# Mutations in a minibinder against SoxS

The binder covers a mostly helical surface of the regulatory protein SoxS from Saccharicrinis fermentans, where leucines, methionines and a tryptophan lie among charged and polar side chains. The binder has 68 residues and meets this surface with its first two helices.

Target sequence: MDVLKASILSILKNREQLKRKFQKEIEITPNLVTNNSTDSKFMDKILSIIEEHLSDSQFTVEILAEKYGVSRIYLNRKIKALTGETSNQFIRNIRLKHAAELLKRGEMNVSEVTWMVGYNDLKTFRTRFKEKFGVSPSEFANNNK

Starting binder: DDEARRRFFRVLARAARRALRRGSYADLSSPEGRAEFIARFRPFFARFREQGGPELVEEFFDRLVASQ

Modelled complex:
Amino acid sequence: MDVLKASILSILKNREQLKRKFQKEIEITPNLVTNNSTDSKFMDKILSIIEEHLSDSQFTVEILAEKYGVSRIYLNRKIKALTGETSNQFIRNIRLKHAAELLKRGEMNVSEVTWMVGYNDLKTFRTRFKEKFGVSPSEFANNNK
Amino acid sequence: DDEARRRFFRVLARAARRALRRGSYADLSSPEGRAEFIARFRPFFARFREQGGPELVEEFFDRLVASQ
């Protein structure tokens, strides 16, 4: 009965709402630094670049800096100031949050999710996932059916 | 490269088949069904839109539909 309504609501959640939801789930301490629209634009662009390369295991902080158009040193400083994390930690956290969303959907198994979020080694993915979420990817998928 | 792209498409194809079996999505031969799937997996399609444009995305769905 309401399957069509749920599908319609999913469609009405456009790119903007999905982007906003993703940002809220990543930010433990939102960009409280700033009523500063420049910082918001920076973060939006950085997130967009990371998402465009989500499944690319060769994506690095250096490539992120290059795509944004700044030095790696500037990028690291800015991300650390806004999020409290290094650029590597920030990219990793975005990948792991996407992995958790994919596992919740149940449409991909752990091995498939690993590759889709840019890991090429299951052991590394499991370790990082457990560090962030406190449970293995398999346990997470089972607990969030 | 080509191997990573083929693996990527295989994973997306399996996810699409699971969603269809669960009745989660309509016919992926229709524009509406494709749009729903793309929205659900938007980050992964953003990469292919940038690298191969709409032709690569259309090829993915054509192959998936043909394999059904």
């Amino acid at each position: 009965m309401d399957v069509l309504k749920a599908s319609i609501l999913s469609i009405l959640k456009n790119r903007e709402q999905l982007k906003r939801k993703f940002q809220k789930e990543i930010e433990i301490t939102p960009n409280l630094v700033t009523n500063n629209s420049t910082d918001s634009k920076f973060m939006d662009k950085i997130l967009s670049i990371i998402e465009e390369h989500l499944s690319d295991s060769q994506f690095t902080v250096e490539i992120l800096a290059e795509k944004y158009g700044v030095s790696r040193i500037y990028l690291n400083r800015k991300i650390k100031a806004l999020t409290g994390e290094t650029s590597n930690q920030f990219i990793r956290n975005i990948r792991l949050k996407h992995a958790a969303e994919l596992l919740k959907r149940g449409e991909m198994n752990v091995s498939e999710v690993t590759w889709m979020v840019g890991y090429n080694d299951l052991k590394t993915f499991r370790t990082r996932f457990k560090e962030k979420f406190g449970v293995s990817p398999s346990e997470f998928a089972n607990n969030n059916k | 490269d080509d191997e990573a792209r083929r693996r990527f498409f295989r994973v997306l194809a399996r996810a699409a088949r699971r969603a269809l079996r669960r009745g989660s999505y309509a016919d992926l031969s229709s524009p509406e069904g494709r749009a729903e799937f793309i929205a659900r997996f938007r980050p992964f399609f953003a990469r292919f839109r940038e690298q191969g444009g709409p032709e690569l995305v259309e090829e993915f769905f054509d192959r998936l539909v043909a394999s059904q």

All structures and binding outcomes here are computed predictions, not measurements. Each mutant is made from, and compared with, the best design so far, called the baseline. Mutations are always in the binder.

## F8D + A39I

F8 in helix 1 rests on target S55 and M116, while A39 in helix 2 has no steady partner. The way I see it, this pair is a predicted loss for binding. The mutant cannot be placed reliably, but a carboxylate beside methionine may be a poor substitute for the ring.

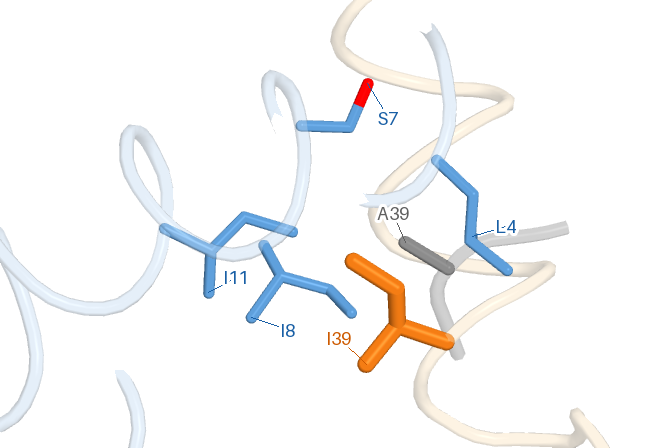
A39I near target L4, S7, I8 and I11, with the old side chain gray, the new one orange and target residues blue. These views use one predicted model apiece and draw its polar contacts as dashes; a bond that most other predictions lack is treated as absent in the text.

## F41L + F44M + E50Y

In helix 2, F41 touches target L102 and M108, F44 touches target L54, L102 and M116, and E50 sits near the like-charged target E52. For this mutant, we'd expect weaker binding than the baseline's. No dependable pose emerges, possibly because two rings leave the hydrophobic patch at once.

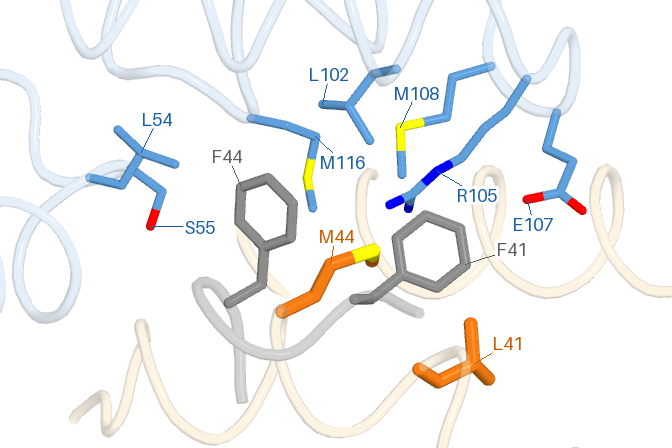
F44M and F41L laid onto the earlier pose, with target L54, L102, M108 and M116.

## F41Y

F41 lies against target L102 and M108. The mutant's modeled interaction gains strength over the baseline, and F41Y is carried forward. Tyrosine keeps both contacts and adds a hydrogen bond to target E107, so it seems suited to the border between nonpolar and charged surface. The pose also shifts, bringing binder F8 against target W115.

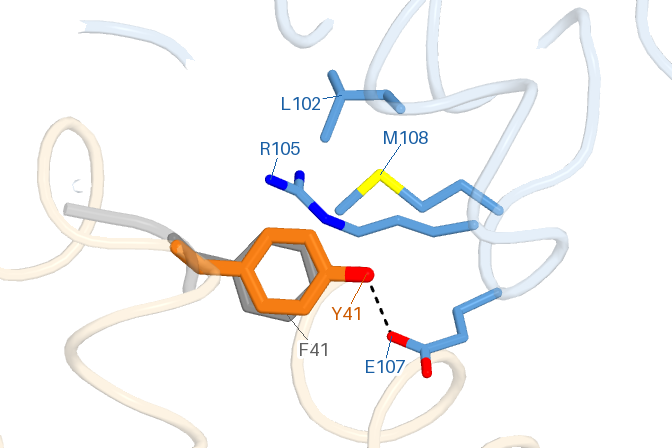
F41Y with target L102, R105, E107 and M108.

## S24R + R40F

Loop residue S24 only grazes target E107. R40 in helix 2 forms a salt bridge with that glutamate and a backbone hydrogen bond to target R105, whose positive charge lies close to its own. I read the pair as a predicted gain for binding, and both join the baseline.

F40 rests on target L102 and R105. R24 takes over the salt bridge and hydrogen-bonds to the target R105 backbone, though it too sits near that positive charge. Binder Y25 gains a hydrogen bond to target R105, while binder R22 loses its bond to that residue's backbone. Relocating the arginine probably allows extra packing without sacrificing the charge pair, but neither mutation is tested alone.

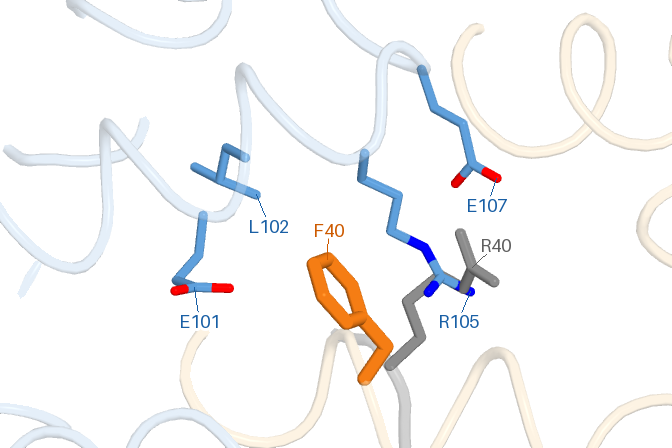
R40F with target E101, L102, R105 and E107.

## Y25W + Y41F + P43L

Y25 and Y41 hydrogen-bond to target R105 and E107, respectively, and P43 in helix 2 brushes target E51 and H98. We'd expect this mutant to bind far more weakly than the baseline. It has no reliable pose to inspect, although removing both tyrosine hydroxyls plausibly contributes.

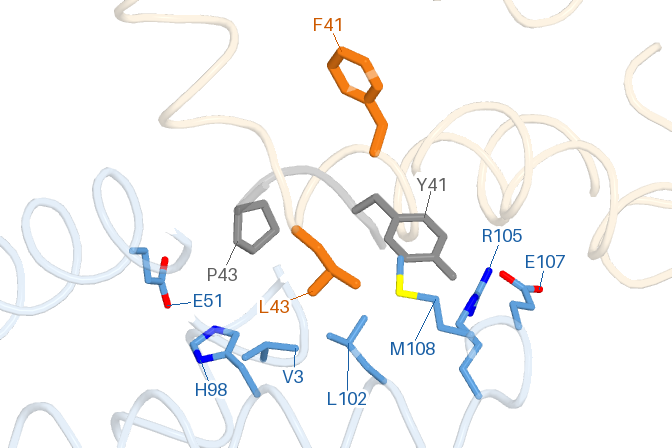
Y41F and P43L laid onto the earlier pose, with target E51, H98, L102 and E107.

## A15G + R22A + R47E

In helix 1, A15 sits against target E107 and M108, and R22 hydrogen-bonds to the target G106 backbone. R47 in helix 2 lightly contacts target E52, S55 and D56. The predicted interaction loses much of its strength against the baseline. The binder's placement becomes uncertain. Glycine may loosen the helix, and glutamate may be repelled by the acidic patch.

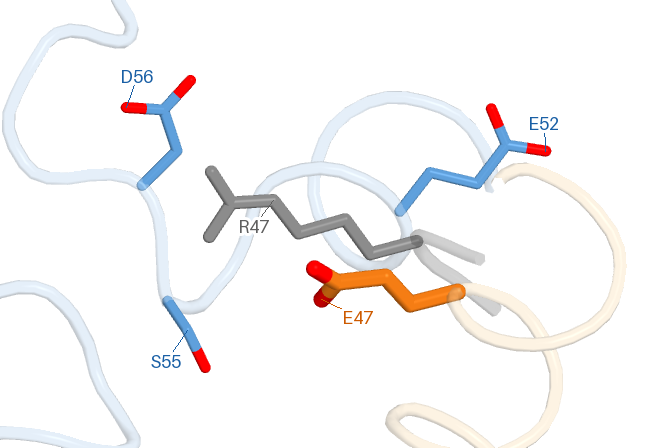
R47E laid onto the earlier pose, with target E52, S55 and D56.

## A15E + A39G

A15 nestles against target E107 and M108, whereas A39 makes no lasting contact. As I see it, these mutations are a large predicted loss for binding. No trustworthy pose results. A bigger, negative side chain probably fits badly beside target E107 and E112, and glycine could also weaken helix 2.

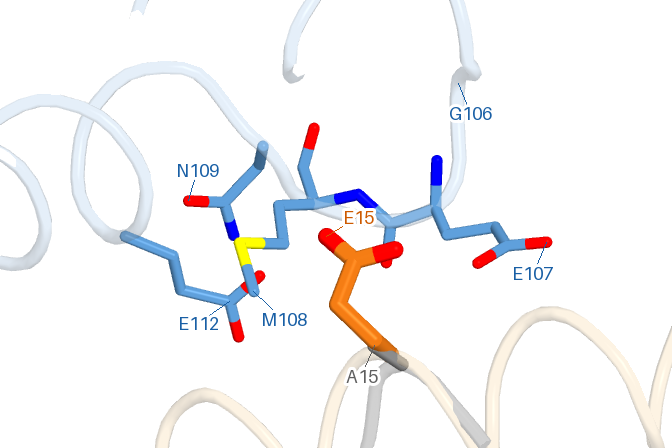
A15E with target E107, M108, N109 and E112.

## R18S

R18 in helix 1 hydrogen-bonds to the target E107 backbone and forms a salt bridge with target E112. For R18S, we'd expect much weaker binding than the baseline's. Serine touches target E107 but makes neither bond, and the pose shifts. Arginine's reach and charge appear to anchor this helix.

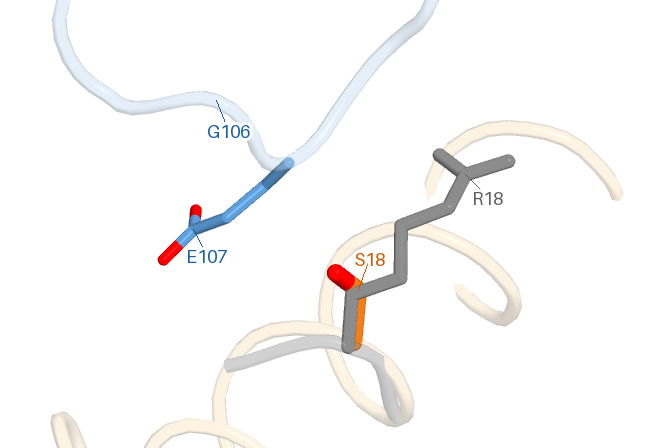
R18S with target G106 and E107, the old binder laid onto the new pose.

## R22K + F44P + P54A

R22 bonds to the target G106 backbone, F44 covers target L54, L102 and M116, and binder loop residue P54 has no steady contact. The modeled interaction falls far below the baseline in strength. The mutant finds no convincing placement. A proline directly after binder P43 may distort helix 2, though its effect is not isolated.

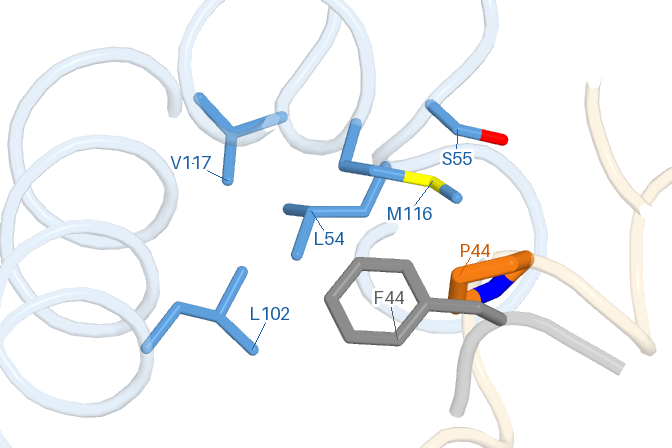
F44P with target L54, L102, M116 and V117.

## F8Y + R18M

F8 touches target S55, W115 and M116, and R18 holds the target E107 backbone and E112 side chain. To my eye, this is a predicted loss for binding. Y8 keeps the ring's contacts, while M18 merely leans on target E107. Binder R14 and R22 pick up contacts, but these apparently cannot replace the arginine's bonds, consistent with R18S.

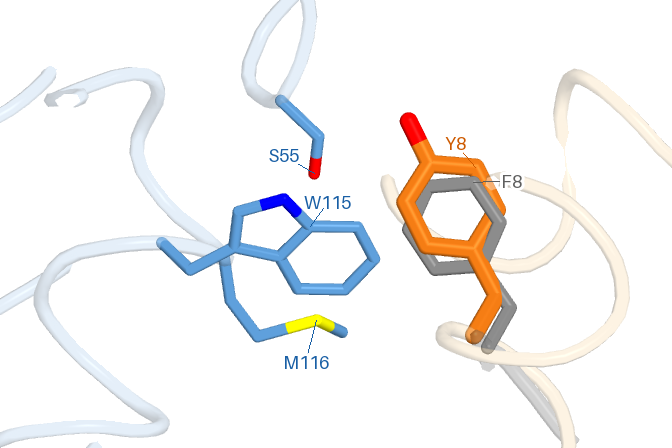
F8Y with target S55, W115 and M116, the old binder laid onto the new pose.

## F44Q

F44 makes nonpolar contacts with target L54, L102 and M116. For F44Q, we'd expect stronger binding than the baseline's, and the mutation is kept. Glutamine still touches target M116 and hydrogen-bonds to its backbone and to target H98. Elsewhere, binder Y41 meets target R105, binder P43 meets target H98, and binder R47 forms a salt bridge with target D56. The amide likely satisfies polar groups that the ring cannot, even on a patch that looks hydrophobic.

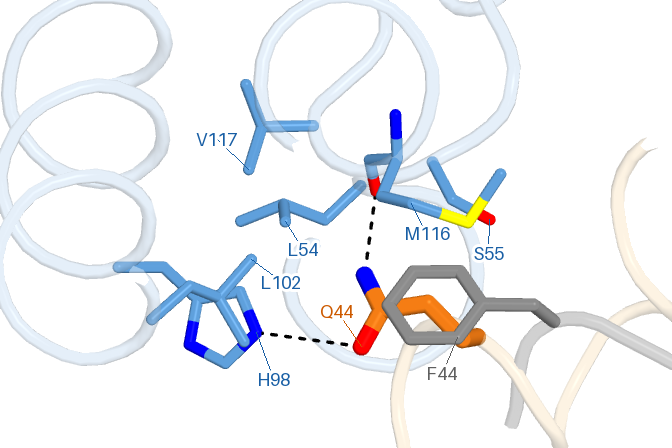
F44Q with target L54, H98, L102 and M116.

## F8Q + Q51L

F8 now lies on target S55 and M116, and Q51 in helix 2 has no steady partner. The predicted interaction gains strength over the baseline, and both mutations are carried forward. Q8 stays against target M116 and hydrogen-bonds to target S55, while L51 remains out of steady contact. Binder E50 leaves the like-charged target E52, though binder R42 approaches target R15. The neutral amide may suit this mixed surface, but leucine could also help by stabilizing the binder.

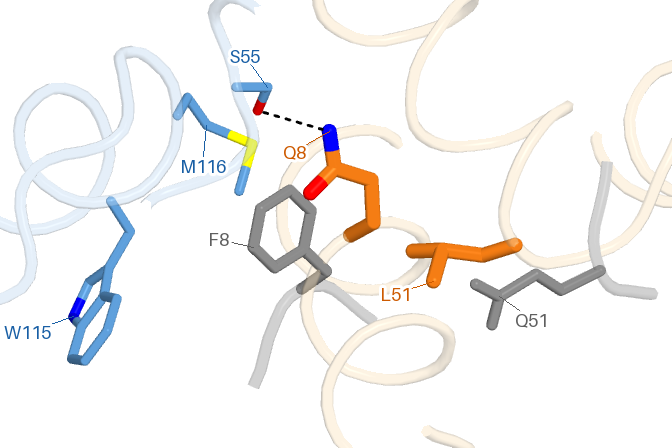
F8Q and Q51L, with target S55, W115 and M116.

## D1P + E55A

Neither D1 at the binder's N terminus nor E55 in helix 3 steadily touches the target. The way I see it, the pair is a predicted non-event for binding, and the baseline stays. The replacements make no steady contact either, which likely explains the result.

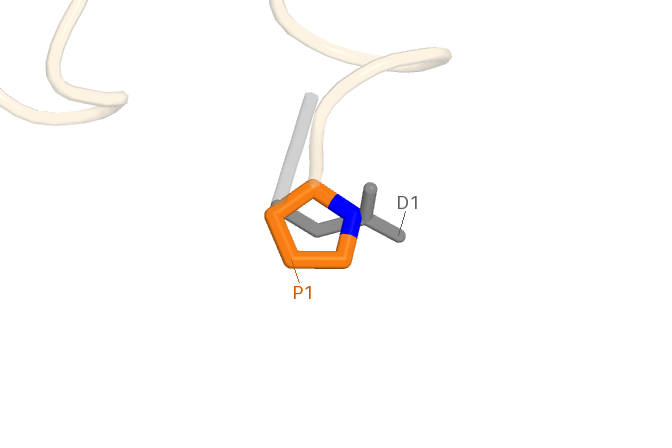
D1P, with no target residue close enough to draw.

## V11L

V11 in helix 1 fits against target M108, E112 and M116. We'd expect V11L to bind more weakly than the baseline. Leucine loses the contact with target M108, although binder L12 now reaches target M116 and binder F40 reaches target V3. Branching farther from the backbone may fill this site less well.

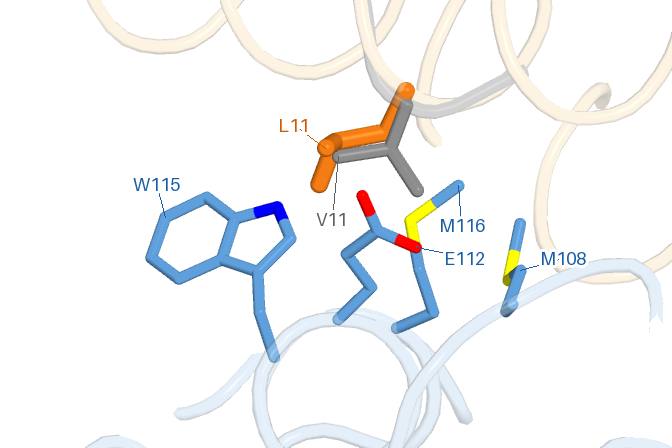
V11L with target M108, E112, W115 and M116.

## V11I + L56A + E59R

V11 contacts target M108, E112 and M116, while L56 and E59 in helix 3 have no regular target partners. The computed interaction is stronger than the baseline's, and all three mutations are kept. Isoleucine retains valine's contacts and adds target W115, whereas A56 and R59 stay off the interface. Keeping valine's beta branch while adding a carbon may improve the fit, though the helix 3 changes could share the credit.

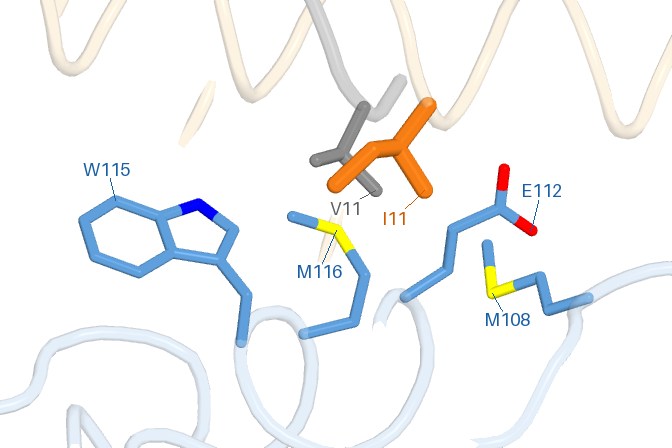
V11I with target M108, E112, W115 and M116.

## R22K + S29A

R22 donates a hydrogen bond to the target G106 backbone, and loop residue S29 has no stable contact. I read this pair as making no real difference to predicted binding, and it is not adopted. Lysine makes the same bond, suggesting that either long, basic side chain serves.

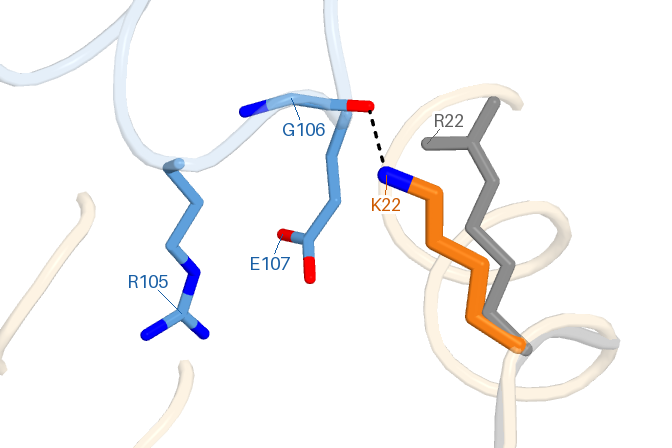
R22K with target R105, G106 and E107.

## R22K + F60L + R63E

R22 bonds to the target G106 backbone, while F60 and R63 in helix 3 have no steady target contact. The modeled interaction loses a great deal of strength against the baseline. K22 keeps the bond, but binder Q8 loses its hydrogen bond to target S55, and binder R42 parts from target R15 and from its salt bridge with target E51. L60 and E63 make no steady contact, so the cause looks indirect. Since R22K is tolerated alongside S29A, the helix 3 changes may disturb the fold supporting the interface.

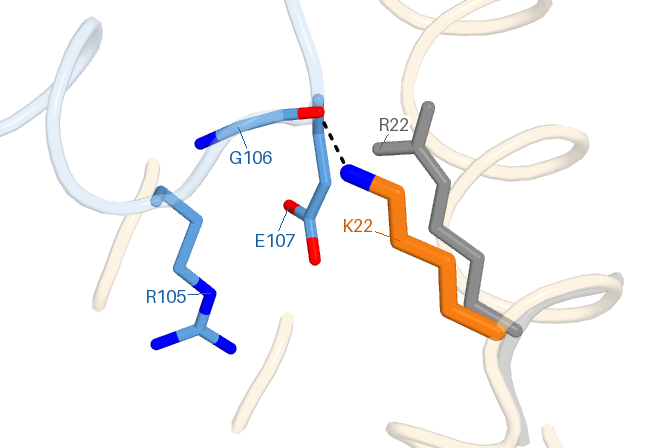
R22K beside target R105, G106 and E107.

## The final design

The best design is F8Q + V11I + S24R + R40F + F41Y + F44Q + Q51L + L56A + E59R. It has a confidently modeled interface and is predicted to bind far better than the start.

Final binder: DDEARRRQFRILARAARRALRRGRYADLSSPEGRAEFIAFYRPQFARFRELGGPEAVERFFDRLVASQ

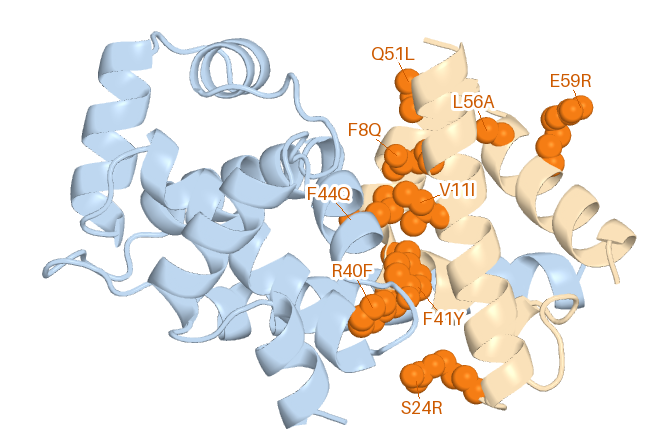
The final complex, with the target pale blue, the binder pale orange and side chains that differ from the start as orange spheres.

## What SoxS wants from a binder

Along binder helix 1, the predictions favor a beta-branched hydrophobic residue at 11 against target M108 and M116, and arginine at 18 to hold target E107 and E112. Evidence from combined mutations also supports glutamine at 8, alanine at 15 and either arginine or lysine at 22.

On helix 2, they favor side chains that both pack and hydrogen-bond: tyrosine at 41 for target L102, M108 and E107, and glutamine at 44 for target H98 and the M116 backbone. Phenylalanine at 40 is favored together with arginine at loop position 24.

The clearest things to avoid are losing the arginine at 18 and placing leucine at 11. With less certainty, the predictions also disfavor acidic residues at 8, 15 and 47, new glycines or prolines within the contact helices, and F60L + R63E, even though that pair lies outside the interface.